Nanobody substitutions against a Kp4 domain-containing protein

The surface covered by the binder combined two helical stretches with neighbouring loops, and it presented a mixture of aromatic, aliphatic and charged side chains. It belonged to a Kp4 domain-containing protein from Purpureocillium, and the binder was a nanobody of 113 residues. All structures and binding outcomes described here came from computational prediction, and none was measured.

Target sequence: MQLHYSLVAVLASLHIAVASGRKGSCDGNWTCDHAWTAGMPVLQWIRAQTFSFPKGHRFKSGEHIICRYYMWGPAGFCAFLENTKDGASGQRVLELLKAIADRGCTRCGSYPVKGEKGTPEWDGQLTVNYVHATNCEGACI

Starting nanobody: DVQLVESGGGLVQPGGSLRLSCAASESISSFFGMAWYRQGPGEQRELVAVIFSDGDKLYADSVKGRFTISRDNAKNMVYLLMSNLRPEDTAVYYCNRGRNSPWGQGTQVTVSS

The predicted pose of the binder on its target:
Amino acid sequence: MQLHYSLVAVLASLHIAVASGRKGSCDGNWTCDHAWTAGMPVLQWIRAQTFSFPKGHRFKSGEHIICRYYMWGPAGFCAFLENTKDGASGQRVLELLKAIADRGCTRCGSYPVKGEKGTPEWDGQLTVNYVHATNCEGACI
Amino acid sequence: DVQLVESGGGLVQPGGSLRLSCAASESISSFFGMAWYRQGPGEQRELVAVIFSDGDKLYADSVKGRFTISRDNAKNMVYLLMSNLRPEDTAVYYCNRGRNSPWGQGTQVTVSS
């Protein structure tokens, strides 16, 4: 086993920390620290809402997918795609939300549509974050 | 529309256990999963647990570690095993496959000494 892989992994960790918003992260608005709803962290609640998606439904970039009001509304937390030309299916949205959770996020975060090797600016990402106007509550279908 | 029939409720002592069953009239493969909800007296219906078609599971924090959702695809059955029951678990329990699906009659669970 080469010790240099460990040092490269440490440098890669530092590189990932610097670019965390580009390759998946748990970052979000400060309100994310308070995003607990219906007896669970908001990411878990949002993931739970996906069970009712029609299998053939597709979401477009910028479209709110699932939302939950924060306190007074109309603001709250939404899942949405960004920077993706072709959008994503409901199944892919479910997989991406799970990928955010599998990185250890509980509230807010993002994950590239093309996985760990994707470039969010070019290939798009799924984001869970605070938005100023949700425009829906629950699944936004 | 799929028809869903809940059963297995009853009166149980605090600390007791029950297993709820949800029989579906057709395959649940049309959706990504199935959920259990509950509604207590004078309360809104709340999500309790979800099982997805890939077997992944989610629970409300109030029941995590005490309730287990499971399914038997061959029988088109979804189950909710409830352990260490508390008076606040008293509710009518419903299974459902999504917000557009009709609700069944539910099954009453009463936890009282």
């Amino acid at each position: 086993m080469q010790l240099h892989y460990s040092l490269v992994a440490v440098l890669a960790s530092l590189h990932i920390a610097v670019a965390s918003g580009r390759k998946g992260s748990c970052d979000g608005n400060w309100t994310c620290d308070h995003a607990w709803t219906a007896g669970m962290p908001v990411l878990q609640w949002i993931r739970a809402q996906t069970f009712s998606f029609p299998k053939g439904h597709r979401f477009k970039s910028g479209e709110h997918i699932i939302c939950r009001y924060y306190m007074w509304g109309p603001a709250g937390f939404c899942a949405f795609l960004e920077n993706t030309k072709d959008g994503a299916s409901g199944q892919r949205v479910l997989e991406l939300l799970k990928a955010i959770a599998d990185r250890g996020c509980t509230r807010c975060g993002s994950y590239p549509v093309k996985g760990e090797k994707g470039t969010p600016e070019w290939d798009g990402q799924l984001t869970v974050n605070y938005v100023h106007a949700t425009n829906c509550e629950g699944a936004c279908i | 529309d799929v028809q869903l029939v809940e059963s297995g409720g009853g009166l149980v002592q605090p600390g007791g256990s029950l297993r709820l069953s949800c029989a579906a009239s057709e395959s649940i493969s049309s959706f990504f999963g199935m959920a259990w909800y509950r509604q207590g007296p004078g309360e809104q219906r709340e999500l309790v647990a979800v099982i997805f078609s890939d077997g992944d599971k989610l629970y409300a924090d109030s029941v995590k570690g005490r309730f287990t959702i499971s399914r038997d695809n061959a029988k088109n059955m979804v189950y909710l095993l409830m352990s260490n029951l508390r008076p606040e678990d008293t509710a009518v329990y419903y299974c459902n496959r999504g917000r557009n699906s009709p609700w069944g009659q539910g099954t009453q669970v009463t936890v009282s000494s």

Residues are numbered sequentially along each chain, without an antibody numbering scheme. In the starting model, the nanobody's CDR1 residues Phe32, Gly33 and Ala35 and its CDR2 residues Val50 and Phe52 surrounded target Phe51. Further CDR2 residues met target Gln44, Arg47 and Ala48, and binder Asp56 formed a salt bridge with Arg47. Each variant carried substitutions in the nanobody and was compared with the incumbent, the best design up to that point.

L58N, in CDR2, was predicted to weaken binding. Binder Leu58 had rested against target Gln44, Arg47 and Ala48, whereas the asparagine variant could not be placed on the target with confidence. Glutamine and arginine have hydrocarbon stems beneath their polar tips, and a shorter, polar amide probably covered those stems less well than leucine. The starting design remained the incumbent.

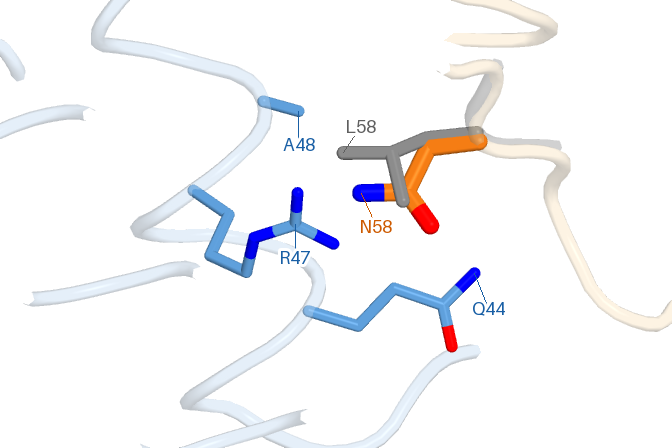
L58N beside target Gln44, Arg47 and Ala48, with the old side chain in gray, the new one in orange and target residues in blue. These views use one predicted model apiece and draw its polar contacts as dashes; the text goes by what most predictions agree on, which may be fewer bonds.

G33V, in CDR1, ranked lower and was dropped. Binder Gly33 had shared a backbone hydrogen bond with target Phe51, and with valine no reliable binding arrangement emerged. Glycine lets two main chains approach closely, so a branched side chain may have obstructed that approach.

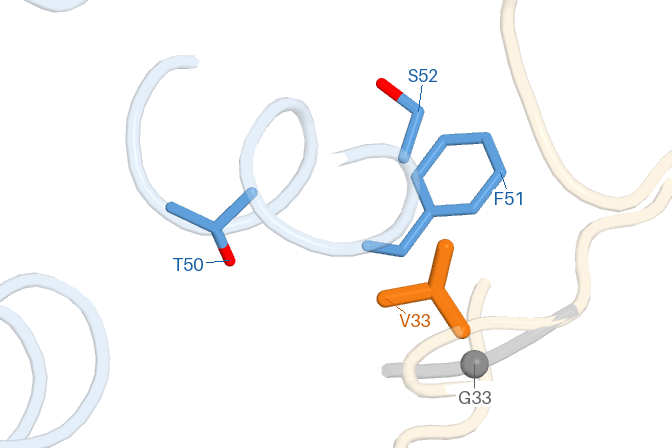
G33V laid onto the earlier design's pose, near target Thr50, Phe51 and Ser52.

F32L, also in CDR1, was predicted to boost binding greatly. Like the phenylalanine, binder Leu32 touched target Phe51, Phe53, Lys55, Gly90, Gln91 and Leu94 and kept a backbone hydrogen bond to Phe51. It also reached Thr50 and bonded to the backbone of Phe53. Elsewhere, binder Ser30 gained a backbone hydrogen bond with target Lys55 and binder Arg99 met target Ile141, although binder Asp61 lost its backbone bond to target Gly39. The smaller hydrophobic side chain apparently let CDR1 settle more closely along the target's main chain. This variant became the incumbent.

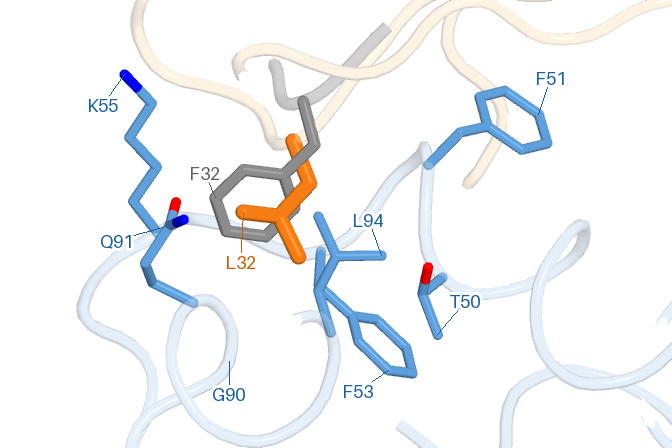
F32L among target Thr50, Phe51, Phe53, Lys55, Gly90, Gln91 and Leu94.

With F31W, in CDR1, predicted binding was essentially unchanged. Binder Phe31 had lain against target Ser52 and Pro54, but the larger tryptophan only grazed Lys55. Binder Asp61 recovered its bond to target Gly39, while binder Ser30 lost its bond to target Lys55 and binder Leu32 lost both its Thr50 contact and its bond to Phe53. These losses did not show up in the ranking, and the incumbent kept Phe31.

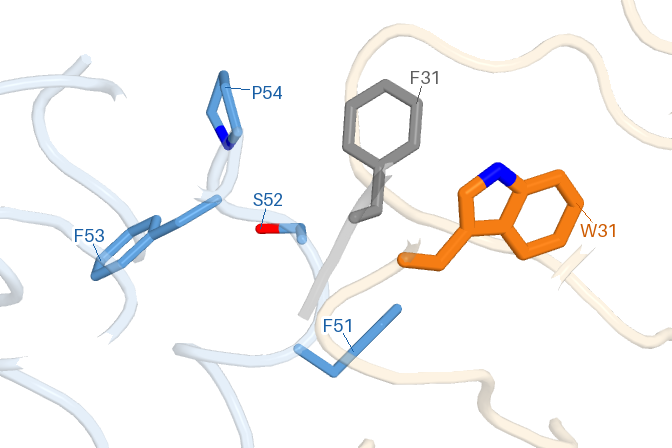
F31W beside target Phe51, Ser52, Phe53 and Pro54.

The pair L32K+S53I was predicted to impair binding severely and was discarded. Binder Leu32 had occupied a largely nonpolar site, while binder Ser53, in CDR2, had only brushed target Lys55 and Gln91. The variant yielded no trustworthy model of the complex. Burying a charged lysine among the target's phenylalanines and Leu94 would plausibly be costly, but its effect could not be separated from that of the isoleucine.

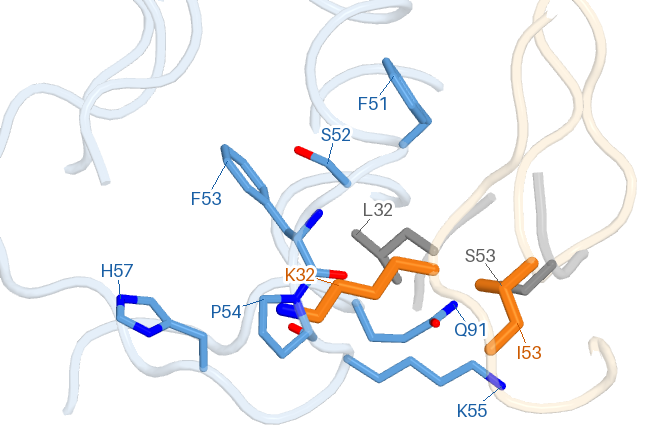
L32K+S53I laid onto the earlier design's pose, near target Phe51, Ser52, Phe53, Pro54, Lys55, His57 and Gln91.

G33R ranked far lower, so glycine stayed. Where binder Gly33 had bonded to the backbone of target Phe51, arginine left the complex without a dependable pose. Since a compact nonpolar residue and a long charged one had both fared worse, lack of room was the simplest inference.

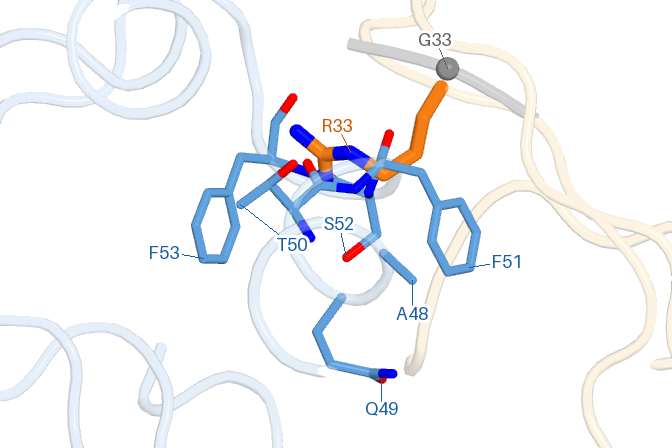
G33R laid onto the earlier design's pose, near target Ala48 through Phe53.

Together, F31Y+S53D were predicted to strengthen binding. Binder Tyr31 kept the ring contacts with target Ser52 and Pro54 and added Phe53. Binder Asp53 replaced the serine's glancing contacts with packing and a salt bridge to target Lys55, a natural partner for a carboxylate. Binder Arg99 also moved off target Ser52 and onto Ala139, hydrogen bonding to its backbone. Either substitution, or both, could have supplied the gain, and both passed into the new incumbent.

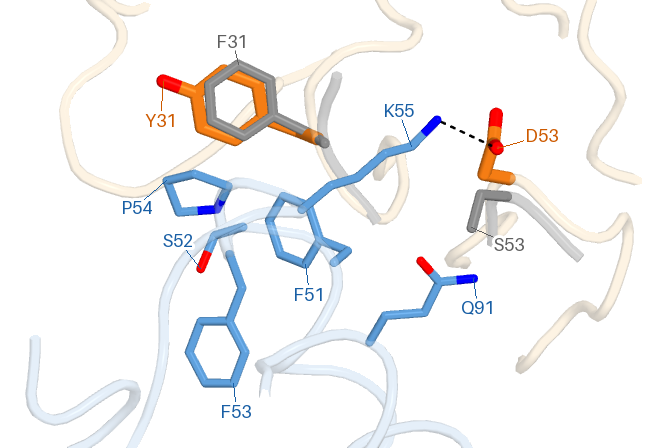
F31Y+S53D beside target Phe51, Ser52, Phe53, Pro54, Lys55 and Gln91.

L32I was predicted to diminish binding sharply. Binder Ile32 still touched target Phe51, Phe53, Lys55 and Gly90 and still bonded to the Phe53 backbone. However, it lost leucine's contacts with Thr50, Gln91 and Leu94, along with the backbone bond to Phe51. The two residues are isomers, so shape was the likely cause: isoleucine branches next to the main chain, while leucine branches farther out and could reach across to the second target helix. Leucine was retained.

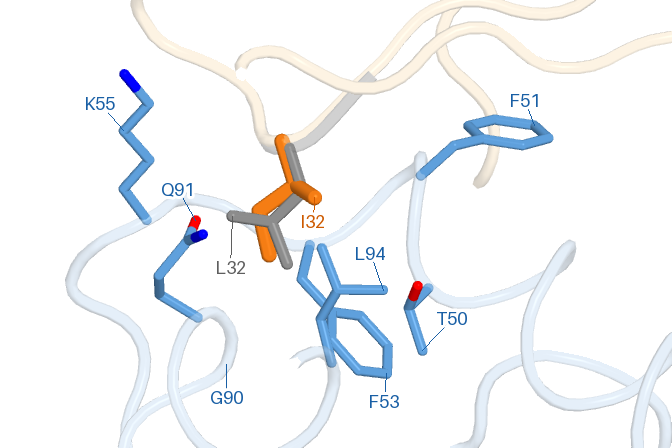
L32I among target Thr50, Phe51, Phe53, Lys55, Gly90, Gln91 and Leu94.

A35F, in CDR1, ranked much lower and was set aside. The methyl group of binder Ala35 had sat against target Phe51, and the phenylalanine variant had no well-defined placement. The added ring probably competed for space that the target's own ring needed.

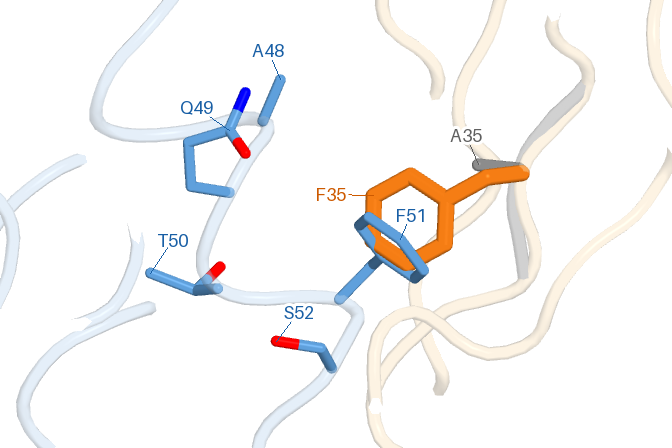
A35F laid onto the earlier design's pose, near target Ala48 through Ser52.

L58I was predicted to improve binding and was carried forward. In the incumbent, binder Leu58 by then touched only target Arg47 and Ala48, and isoleucine restored the contact with Gln44. Read alongside L58N, this suggested that the helix face preferred a nonpolar partner, with isoleucine fitting it better than leucine. The same exchange had thus given opposite results at binder positions 32 and 58, showing how much a conservative substitution depended on its surroundings.

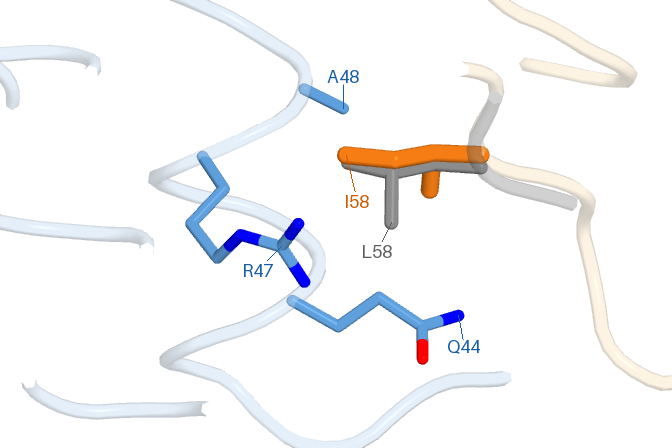
L58I against target Gln44, Arg47 and Ala48.

R99V, in CDR3, ranked higher and became the incumbent. Binder Arg99 had hydrogen bonded to the backbone of target Ala139 and Ile141 and leaned on Ile141. Valine gave up those bonds but kept the Ile141 contact, and it gained both packing and a backbone hydrogen bond with target Ser52. Binder Leu32 meanwhile lost touch with target Lys55. A short nonpolar side chain may have let CDR3 draw closer to Ser52, and that seemed to outweigh bonds made by a long, flexible arginine.

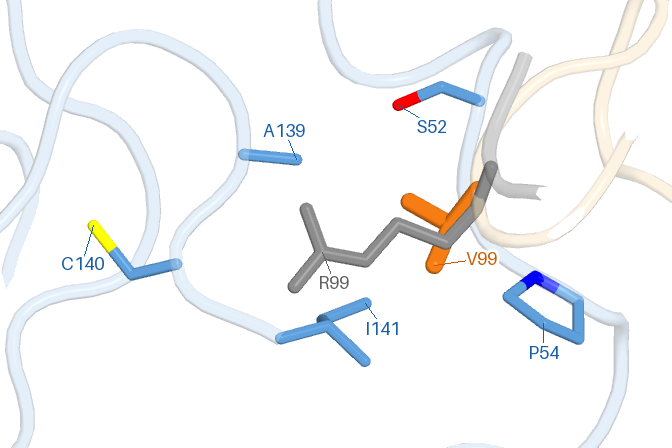
R99V near target Ser52, Pro54, Ala139, Cys140 and Ile141.

D56S, in CDR2, made no appreciable difference to predicted binding and was not kept. Despite its salt bridge in the starting model, binder Asp56 now only skimmed target Arg47 and Lys98, and serine made no persistent contact. The charge apparently contributed little at this stage.

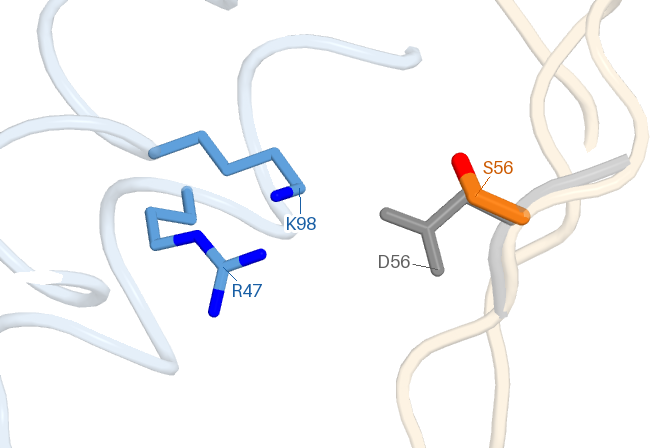
D56S near target Arg47 and Lys98.

S29T+D53G ranked about level with the incumbent, which stayed in place. In CDR1, binder Thr29 preserved the serine's backbone hydrogen bond to target Lys55. Binder Gly53 lost the aspartate's packing and salt bridge with that lysine and found no lasting partner. The salt bridge therefore looked dispensable, unless threonine had offset its loss. This was a further reason not to credit Asp53 alone for the earlier gain.

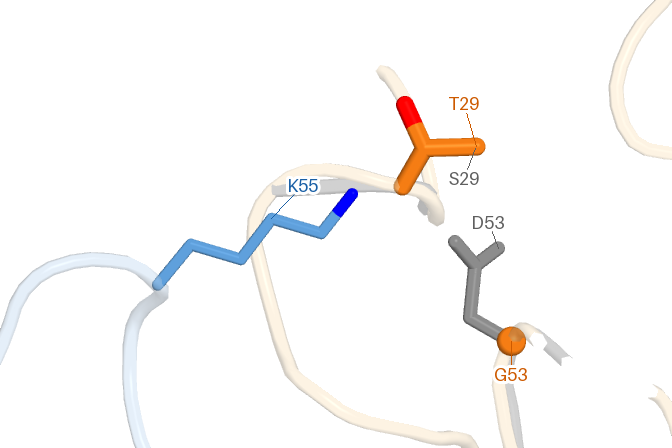
S29T+D53G near target Lys55.

A large drop in binding was predicted for Y31R+F52S, and neither substitution was kept. Binder Tyr31 had covered target Ser52, Phe53 and Pro54, while binder Phe52 had lain against target Ala48, Thr50, Phe51 and Leu94. With both rings replaced, the nanobody could not be confidently positioned. Loss of nonpolar coverage was a likely cause, although the share of each substitution remained unknown.

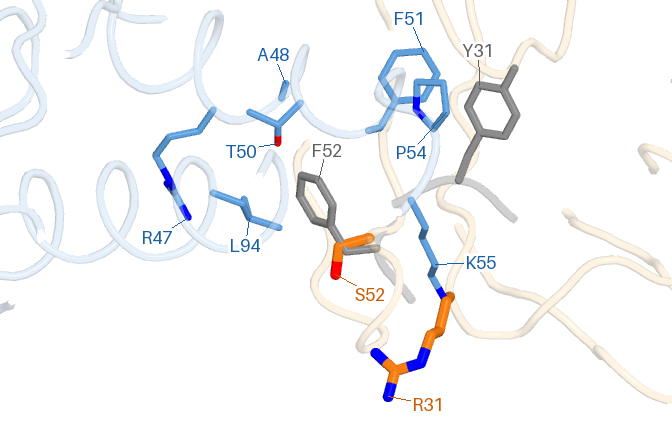
Y31R+F52S laid onto the earlier design's pose, near target Arg47, Ala48, Thr50, Phe51, Pro54, Lys55 and Leu94.

D56P left the ranking much as it was. Binder Asp56's faint contacts with target Arg47 and Lys98 disappeared, and proline formed no stable replacement. Tolerance of both serine and a rigid proline suggested a peripheral position. The incumbent kept its aspartate.

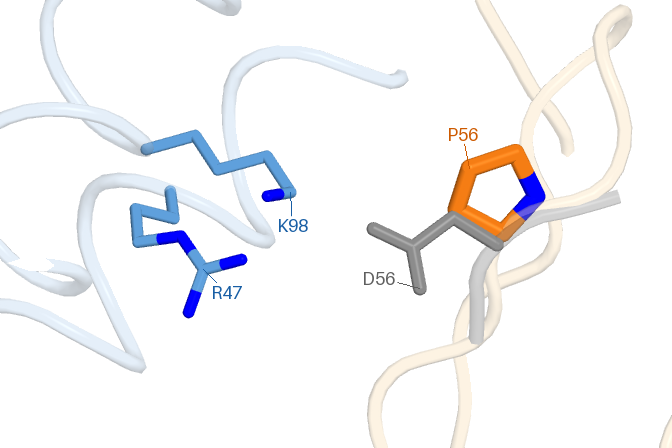
D56P near target Arg47 and Lys98.

For N96D, in CDR3, predicted binding held steady. Binder Asn96 had been at the limit of contact with target Phe51, and the similarly sized aspartate sat against it more fully. A carboxylate has little to gain from a nonpolar ring, which may explain why the closer contact brought no benefit. Asparagine remained.

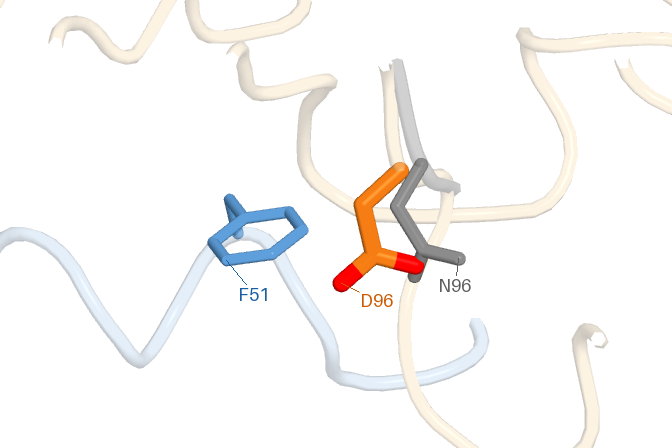
N96D beside target Phe51.

The best design overall was therefore F31Y+F32L+S53D+L58I+R99V. It ranked far higher than the starting nanobody, and its interface was predicted with confidence.

Final nanobody: DVQLVESGGGLVQPGGSLRLSCAASESISSYLGMAWYRQGPGEQRELVAVIFDDGDKIYADSVKGRFTISRDNAKNMVYLLMSNLRPEDTAVYYCNRGVNSPWGQGTQVTVSS

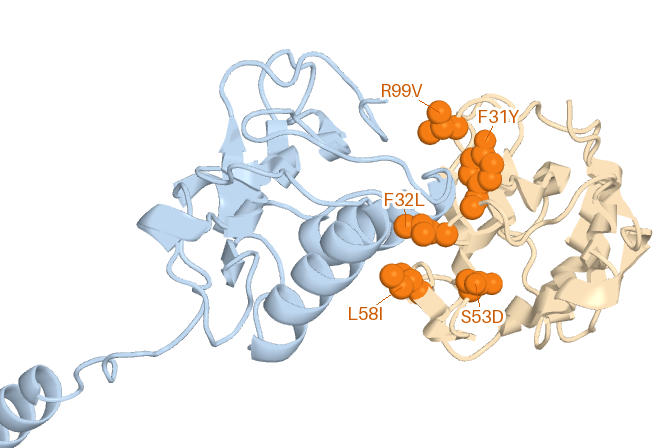
The final complex, with the target in pale blue, the binder in pale orange and side chains that differ from the start as orange spheres.

The predictions favored a binder that enclosed target Phe51 and followed the main chain from there to Lys55. Binder Leu32, Ala35, Tyr37, Val50 and Phe52 surrounded that ring, while binder residues 29, 30, 32, 33 and 99 supplied hydrogen bonds involving the backbone. The clearest preferences were for leucine at binder position 32, glycine at 33 and a small residue at 35. Isoleucine at 58 suited the target's Gln44, Arg47 and Ala48 face, and valine at 99 suited target Ser52 and Ile141. Aromatic residues at binder positions 31 and 52 appeared worth keeping, although they were removed only together.

The models disfavored bulk at binder positions 33 and 35, isoleucine and probably charge at 32, and a polar amide at 58. Acidic residues at 53 and 56 appeared optional. On this surface, predicted binding seemed to depend more on well-fitted nonpolar side chains and close backbone pairing than on salt bridges.